The target was ribonuclease VapC from Chloroflexota, possibly a single domain of it.

Target sequence: MRVLLNATFVIDYLRAEPAAVQRWRELISSGDEPLLTEIVVCEVRAGVAPIAMDGFLRFIRPIELIQPGPDAALLAGEWRAEARGRGVTLGLADALIAAAAHAVGATVLTRNVRDFSLTPVAVAAY

Starting minibinder sequence: MLEFFRRLSERQRRRVFMAKEAVEIGRDDAERESGSDRSALIQLLVDVVSDISPDVPFSDESLRAFARYLLGDDDDADAFLEVFRSR

Predicted structure:
Amino acid sequence: MRVLLNATFVIDYLRAEPAAVQRWRELISSGDEPLLTEIVVCEVRAGVAPIAMDGFLRFIRPIELIQPGPDAALLAGEWRAEARGRGVTLGLADALIAAAAHAVGATVLTRNVRDFSLTPVAVAAY
Amino acid sequence: MLEFFRRLSERQRRRVFMAKEAVEIGRDDAERESGSDRSALIQLLVDVVSDISPDVPFSDESLRAFARYLLGDDDDADAFLEVFRSR
């Protein structure tokens, strides 16, 4: 199974939150394929303290980085327009992350499944 | 140890490095916890190598050197080999 890591998961993992650590070990043990986007890396980096930088860089280094490209960006824009038409805000980062995962058939791994409820993307909590 | 990595696909190498990072985080926790966390880290490595092993067979010497590299401890590498071969 291909699993796109949302920023909430990466942050929780770097903080050694038990649920995130356990889910990561299960992912590795099962042979599931973890993925990142540049958007997630950017979001996480913004909150990484200097003392945590080495751990962050070591964590992301072996993980495949997917780039959503213009087709995924257009799809994210469509979902944002649809949400706006219903009077609801779908965040730019969440839309792009969802579109990237959708494009490659991945499940988004997140603390907050409701953040992706305005999109058709497959979502899992930890 | 270099020969071990050369025989792996890119996907297998990535999985090995992800396991290495997970082991290093667990080592920090093990300093605060009982030996049960160390056993879980050894089992994680056994799971990863077991999935790789059918495609790329390894001698006990190579497996021990690999485990020593990832676990950072001779006793843990010996424990890994015992668990890996006992299954």
């Amino acid at each position: 199974m291909r699993v796109l890591l949302n920023a909430t998961f990466v942050i929780d993992y770097l903080r050694a939150e038990p649920a995130a650590v356990q889910r990561w070990r299960e992912l590795i043990s099962s042979g599931d394929e973890p993925l990142l986007t540049e958007i997630v890396v950017c979001e996480v980096r913004a909150g990484v303290a200097p003392i945590a930088m080495d751990g962050f860089l070591r964590f992301i280094r072996p993980i495949e980085l997917i780039q959503p490209g213009p087709d995924a960006a257009l799809l994210a824009g469509e979902w944002r327009a649809e949400a706006r038409g219903r009077g609801v805000t779908l965040g730019l980062a969440d839309a792009l992350i969802a579109a990237a995962a959708h494009a490659v058939g991945a499940t988004v791994l997140t603390r907050n499944v409701r953040d992706f409820s305005l999109t058709p993307v497959a979502v899992a909590a930890y | 140890m270099l020969e071990f990595f050369r025989r792996l696909s890119e996907r297998q190498r990535r999985r090995v490095f992800m396991a290495k990072e997970a082991v290093e985080i667990g080592r920090d926790d093990a300093e605060r916890e009982s030996g049960s966390d160390r056993s879980a880290l050894i089992q994680l490595l056994v799971d990863v190598v077991s999935d790789i092993s059918p495609d790329v067979p390894f001698s006990d010497e190579s497996l021990r050197a690999f485990a020593r590299y990832l676990l950072g401890d001779d006793d843990d590498a010996d424990a890994f080999l015992e668990v890996f071969r006992s299954r």

All structures and binding effects described here came from computed models of the complex, not from measurements.

## Mutant 1: E21K

E21K was predicted to be unfavorable for binding. In binder helix 2, E21 had rested against target R58 and F59, whereas the lysine mutant could not be placed reliably on the target. Putting a positive charge beside an arginine probably caused repulsion. The starting design remained the parent.

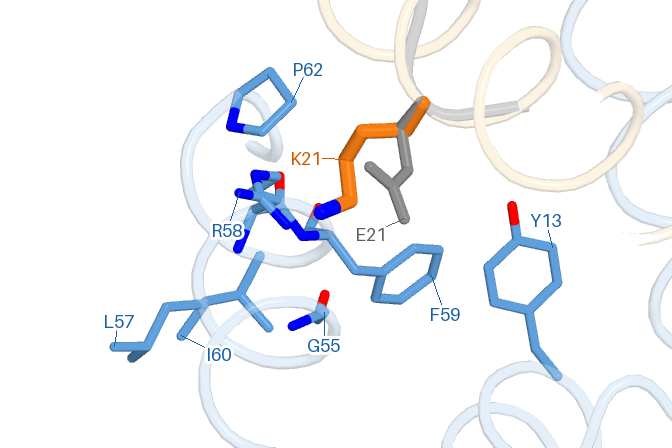
E21K is overlaid on the parent's pose near target Y13, R58 and F59, with the old side chain gray, the new one orange and target residues blue. These views use one predicted model apiece and draw its polar contacts as dashes; the text counts only contacts that most of the models share.

## Mutant 2: R15Q and I25H

For R15Q with I25H, both in helix 2, the models flagged a large affinity gain. Binder R15 had hydrogen-bonded to the backbone of target I28 and S29, and glutamine kept the I28 bond. Binder I25 had only leaned on target Y13, while histidine also bonded to its backbone and reached target A16.

Elsewhere, binder E21 gained contact with target Y13 and a hydrogen bond to W24, binder R11 packed against target E33, and binder D47 lost its bond to target S29. A ring that both packs and hydrogen-bonds plausibly helped, but neither mutation was tested alone. Both were carried forward.

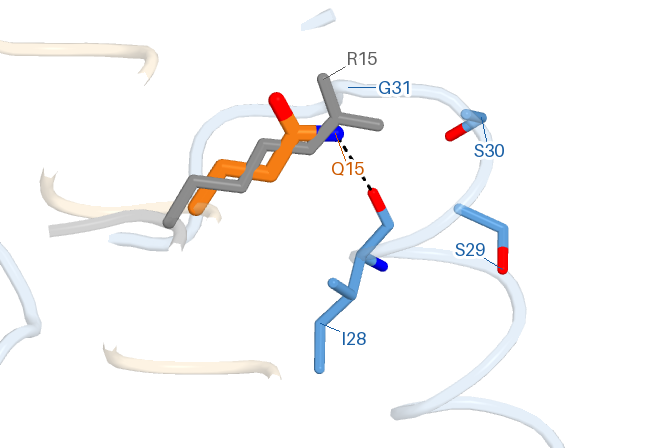
R15Q is shown beside target I28, S29, S30 and G31.

## Mutant 3: M18F

The M18F binder was modelled as much looser than the parent. In helix 2, M18 had sat among target W24, I28, P34 and P62. Phenylalanine kept these neighbors and added I63, but packing was lost between binder R14 and target E64, and between binder D47 and target S29. The rigid ring may have fitted this hydrophobic patch less well than flexible methionine, and it was not kept.

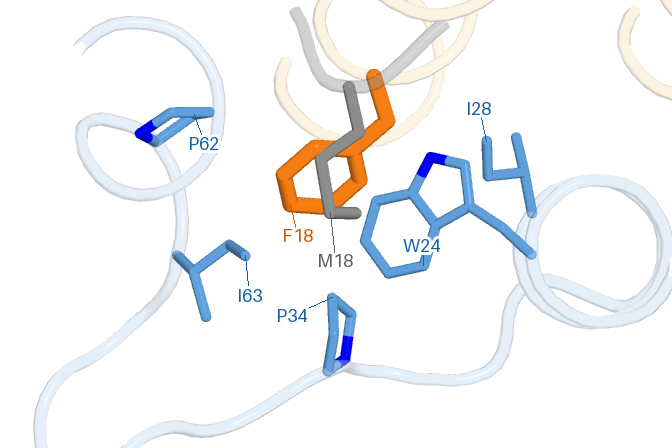
M18F is shown among target W24, I28, P34, P62 and I63.

## Mutant 4: L44F

The computed effect of L44F was favorable for binding. Leucine in helix 3 had touched target R25 and I28, and phenylalanine extended to S29, which binder V48 now contacted in place of D47. The broader side chain probably covered this target helix better, outweighing the loss of binder E21's hydrogen bond to target W24 and binder D28's salt bridge to target R58. This mutant became the parent.

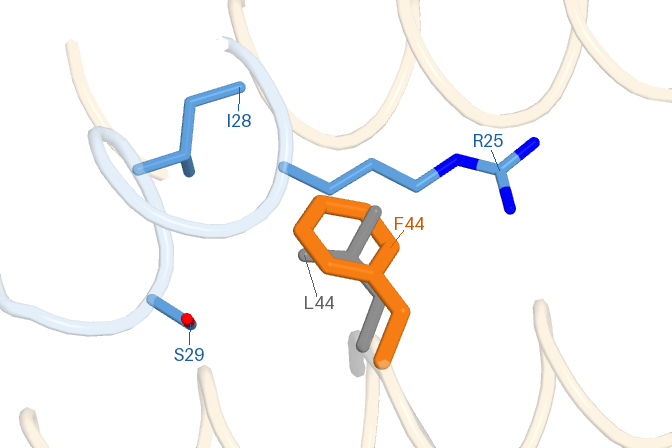
L44F is shown against target R25, I28 and S29.

## Mutant 5: F17L

F17L registered as making little difference to predicted affinity. Both side chains lay against target P62 from helix 2, suggesting that this contact did not need an aromatic ring. The parent stayed as it was.

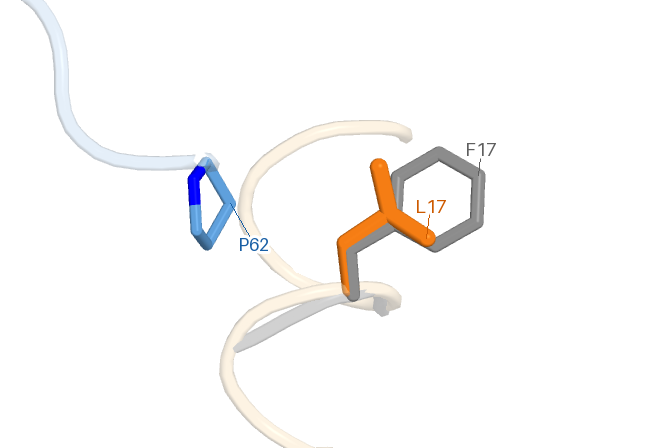
F17L is shown next to target P62.

## Mutant 6: E21D and H25F

With E21D and H25F in helix 2, the binder was expected to be far looser than the parent. Binder E21 had hydrogen-bonded to target Y13 and packed against Y13, R58 and F59. Binder H25 had bonded to the backbone of target Y13 and touched Y13, L14 and A16. The mutant had no dependable binding pose. Aspartate has less reach and the phenylalanine ring cannot make histidine's hydrogen bond, so either could have been responsible. Both were dropped.

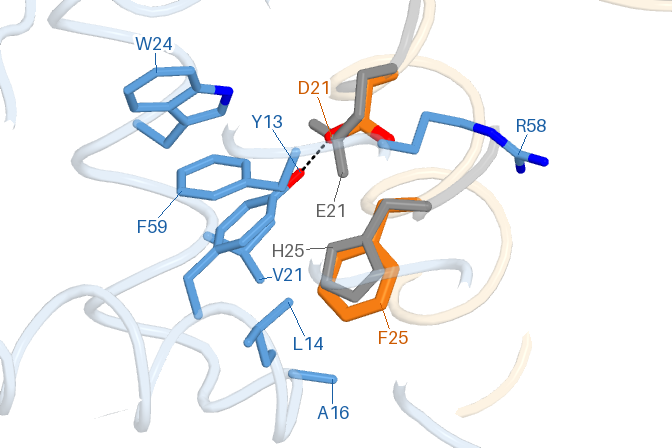
H25F and E21D are shown with target residues including Y13, L14, A16, W24, R58 and F59.

## Mutant 7: Q43E and S86A

Q43E with S86A was predicted to be neutral for binding. Neither binder position, in helices 3 and 5 respectively, made lasting contact with the target before or after. The salt bridge from binder D28 to target R58 reappeared without evident benefit, and the parent was retained.

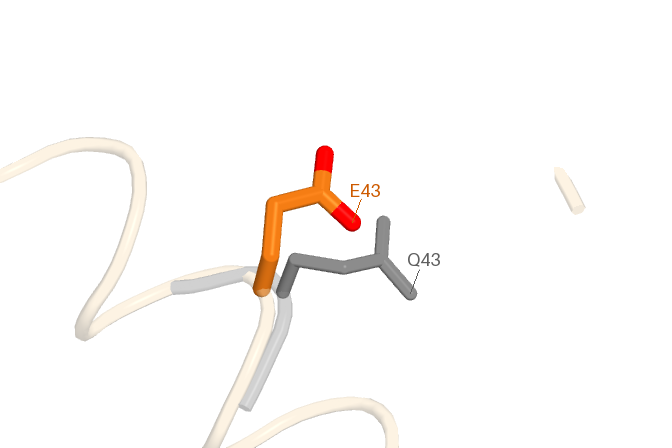
Q43E is shown with no target residue close enough to draw.

## Mutant 8: F17L, D29Q and S34G

The combination of F17L, D29Q and S34G was flagged for a predicted affinity gain. Binder L17 kept the contact with target P62. Further along helix 2, D29 had only grazed target A16, whereas glutamine packed against it. Binder loop position 34 had no steady contact in either form. Binder E21 regained its bond to target W24 and binder D28 its bridge to target R58, while binder L41 lost its packing on target R25.

Because F17L alone had been neutral, the gain probably involved D29Q, S34G or an interplay among the mutations. All three entered the new parent.

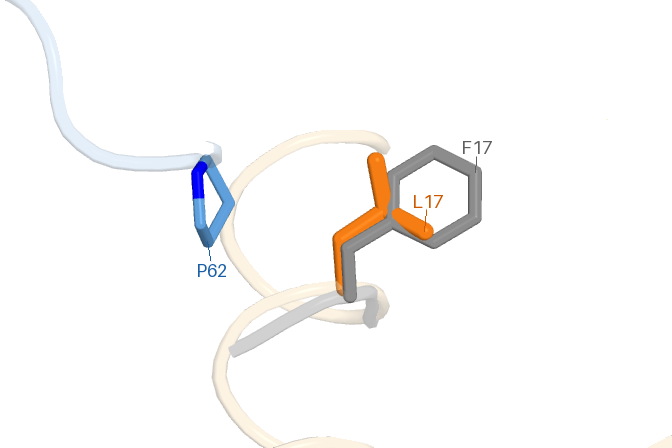
F17L is shown beside target P62.

## Mutant 9: D28E and D55K

D28E with D55K gave a binder computed to be much looser than the parent. Binder position 28 in helix 2 formed a salt bridge to target R58 with either acid, and position 55 in helix 3 had no stable target contact with either charge. The contacts did not explain the loss, and the pair was discarded.

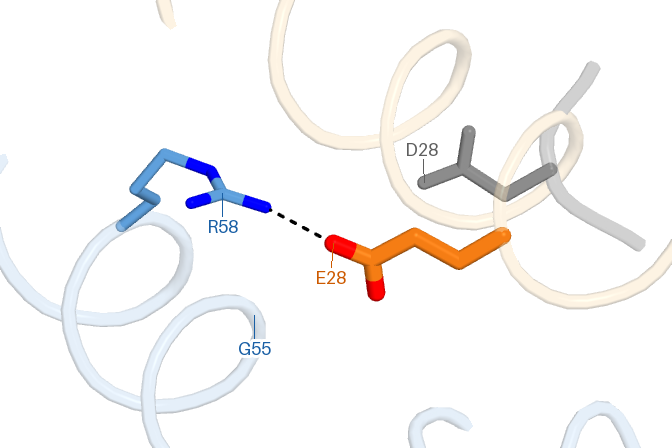
D28E is shown with target G55 and R58.

## Mutant 10: R14Y, L41D and F44D

Together, R14Y, L41D and F44D were predicted to be strongly unfavorable for binding. In helix 2, R14 had bonded to the backbone of target P62 and rested on E64. In helix 3, L41 had brushed target R25, and F44 had covered target R25, I28 and S29. The mutant could not be positioned with confidence. Replacing hydrophobic side chains with charges may have disrupted helix 3 or its packing, though losing the arginine could also have mattered. None was kept.

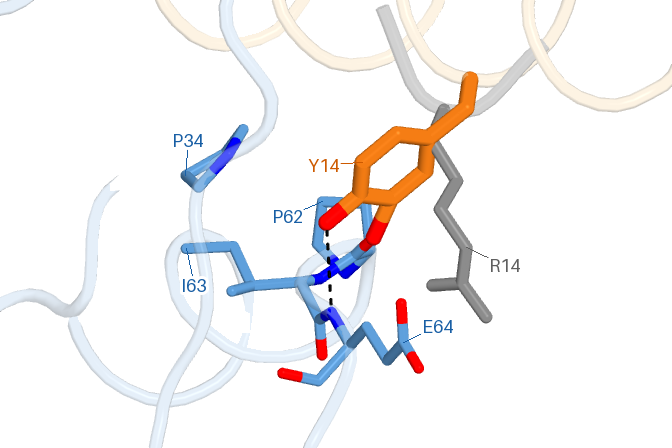
R14Y is shown near target P34, P62, I63 and E64.

## Mutant 11: F44H

F44H was flagged for a large loss of modelled affinity. Histidine in helix 3 still met target R25 and I28 but no longer reached S29. Leucine had likewise missed S29 in the parent of mutant 4, so the site appeared to favor a broad nonpolar side chain, with histidine's polarity a possible further cost. The parent kept F44.

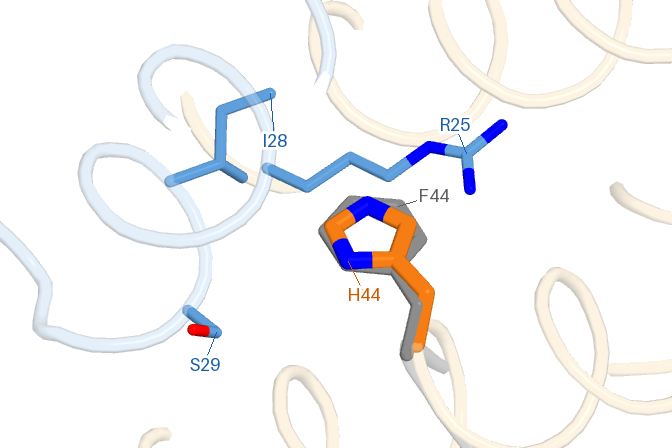
F44H is shown against target R25, I28 and S29.

## Mutant 12: D55K

With D55K alone, predicted binding was on par with the parent. Neither residue at this helix 3 position engaged the target steadily. This pointed to D28E, alone or in combination with D55K, as the cause of the large loss in mutant 9, perhaps because the longer acid met target R58 in a poorer geometry. D55K was not adopted.

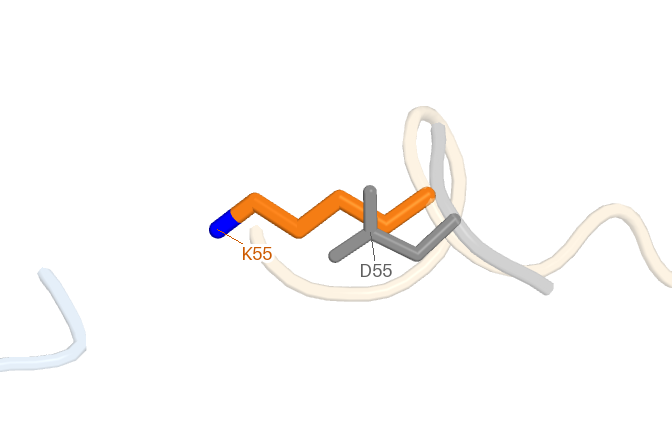
D55K is shown without target residues, as none lay near enough.

## Mutant 13: E24D

The computed effect of E24D was neutral for binding. Shortening this helix 2 acid removed its salt bridge to target R58. Packing also lapsed between binder R11 and target E33, and between binder E21 and target R58. The bridge seemed dispensable, possibly because binder D28 still paired with the same arginine. The parent was unchanged.

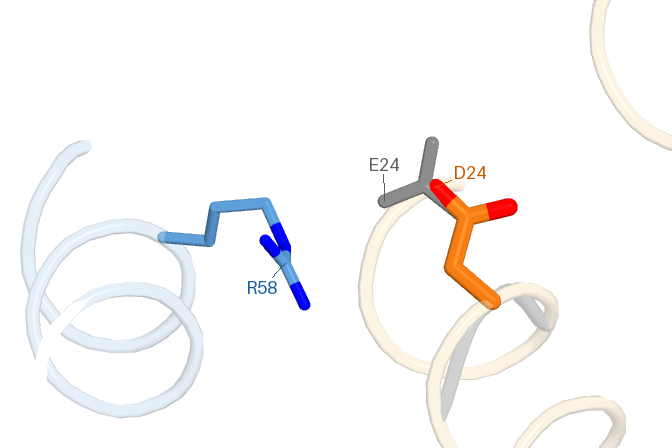
E24D is shown beside target R58.

## Mutant 14: R14Q, E21Q and E24D

For R14Q, E21Q and E24D, all in helix 2, the models indicated an affinity loss. Binder Q14 kept the bond to the target P62 backbone but left E64. Binder Q21 bonded only to the target R58 backbone, giving up glutamate's bonds to Y13 and W24 and its packing on Y13, R58 and F59. Binder D24 again lacked a bridge to target R58, and now D28 did too.

Binder L17 and M18 also lost target P62 and I63 respectively, although binder H25 gained target L14. Since E24D alone had been neutral, the glutamines were the likelier cause, but their effects could not be separated. The parent stood.

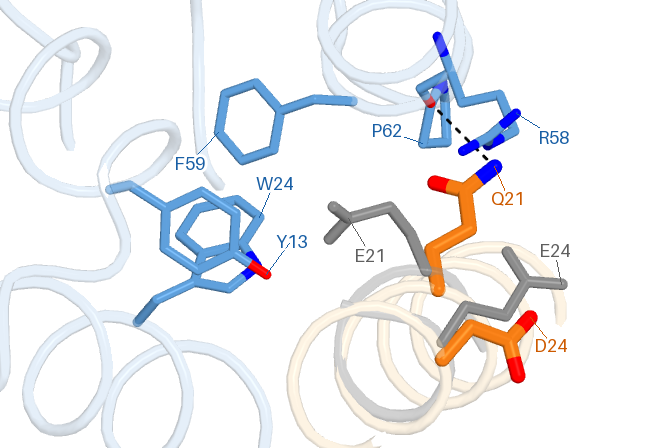
E21Q and E24D are shown with target Y13, W24, R58, F59 and P62.

## Mutant 15: Q15R, M18L and H25I

A binder carrying Q15R, M18L and H25I in helix 2 was expected to be looser than the parent. Arginine added a bond to the target S29 backbone and contact with G31, while leucine fell short of target I63. Isoleucine touched target Y13 and F59 but lost A16 and the Y13 backbone bond, which binder Q29 took up.

Binder E21 also parted from target Y13, and binder R14 from target E64. The result was consistent with undoing the pair from mutant 2, although M18L may have contributed. None was carried forward.

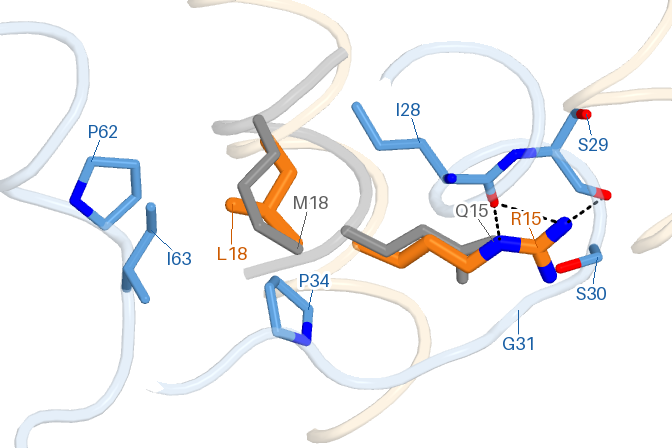
M18L and Q15R are shown with target residues including I28, S29, G31, P34, P62 and I63.

## Mutant 16: R11Y

R11Y was predicted to be unfavorable for binding. Like arginine, tyrosine at this helix 2 position bonded to the target G31 backbone and lay against E33, but binder M18 lost contact with target I63. Removing a positive charge beside the acidic target E33 was a plausible cause. The parent kept R11.

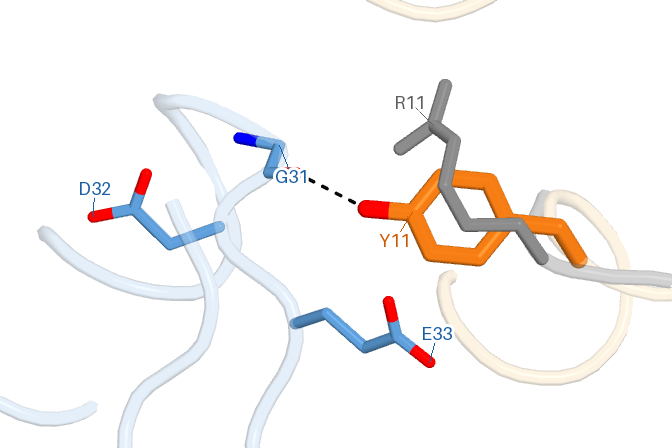
R11Y is shown beside target G31, D32 and E33.

## The final design

The best design was mutant 8, which carried R15Q, F17L, I25H, D29Q, S34G and L44F. It was predicted to bind far better than the starting design, and its interface was modelled with confidence.

Final sequence: MLEFFRRLSERQRRQVLMAKEAVEHGRDQAEREGGSDRSALIQFLVDVVSDISPDVPFSDESLRAFARYLLGDDDDADAFLEVFRSR

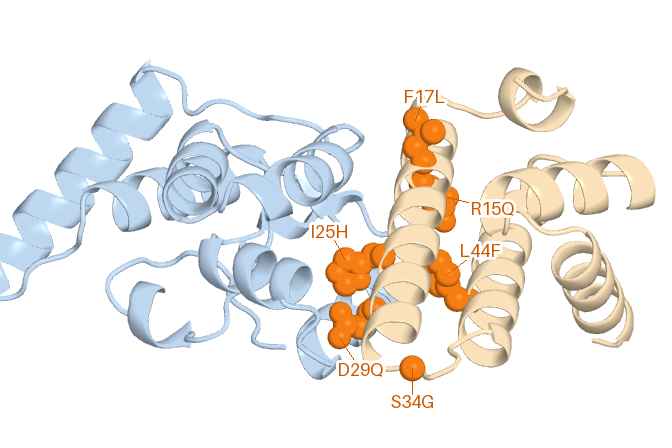
The whole final complex is shown with the target pale blue, the binder pale orange and the side chains that differ from the start as orange spheres.

## What the predictions favored

The predictions favored hydrophobic packing around target I28. Flexible M18 in binder helix 2 suited the patch of target W24, I28, P34, P62 and I63, while the broad nonpolar ring of F44 in helix 3 covered target R25, I28 and S29. Either leucine or phenylalanine served at binder position 17.

Around these, the models preferred polar side chains of particular length and charge. Binder E21 hydrogen-bonded to target Y13 and W24, binder D28 paired with target R58, and binder R11 and R14 lay beside the target acids E33 and E64 while bonding to nearby backbone. Binder Q15 and H25 bonded to the backbone of target I28 and Y13 respectively, and binder Q29 rested on target A16. Support for binder positions 14, 15, 25, 28 and 29 came only from combined mutations. Changes at binder positions 24, 43, 55 and 86 could be tolerated but brought no predicted gain.

The predictions argued directly against E21K, M18F, F44H and R11Y, and by inference against D28E. They also disfavored combinations that shortened or neutralized binder E21, replaced H25 with a nonpolar residue, or put acids at binder positions 41 and 44.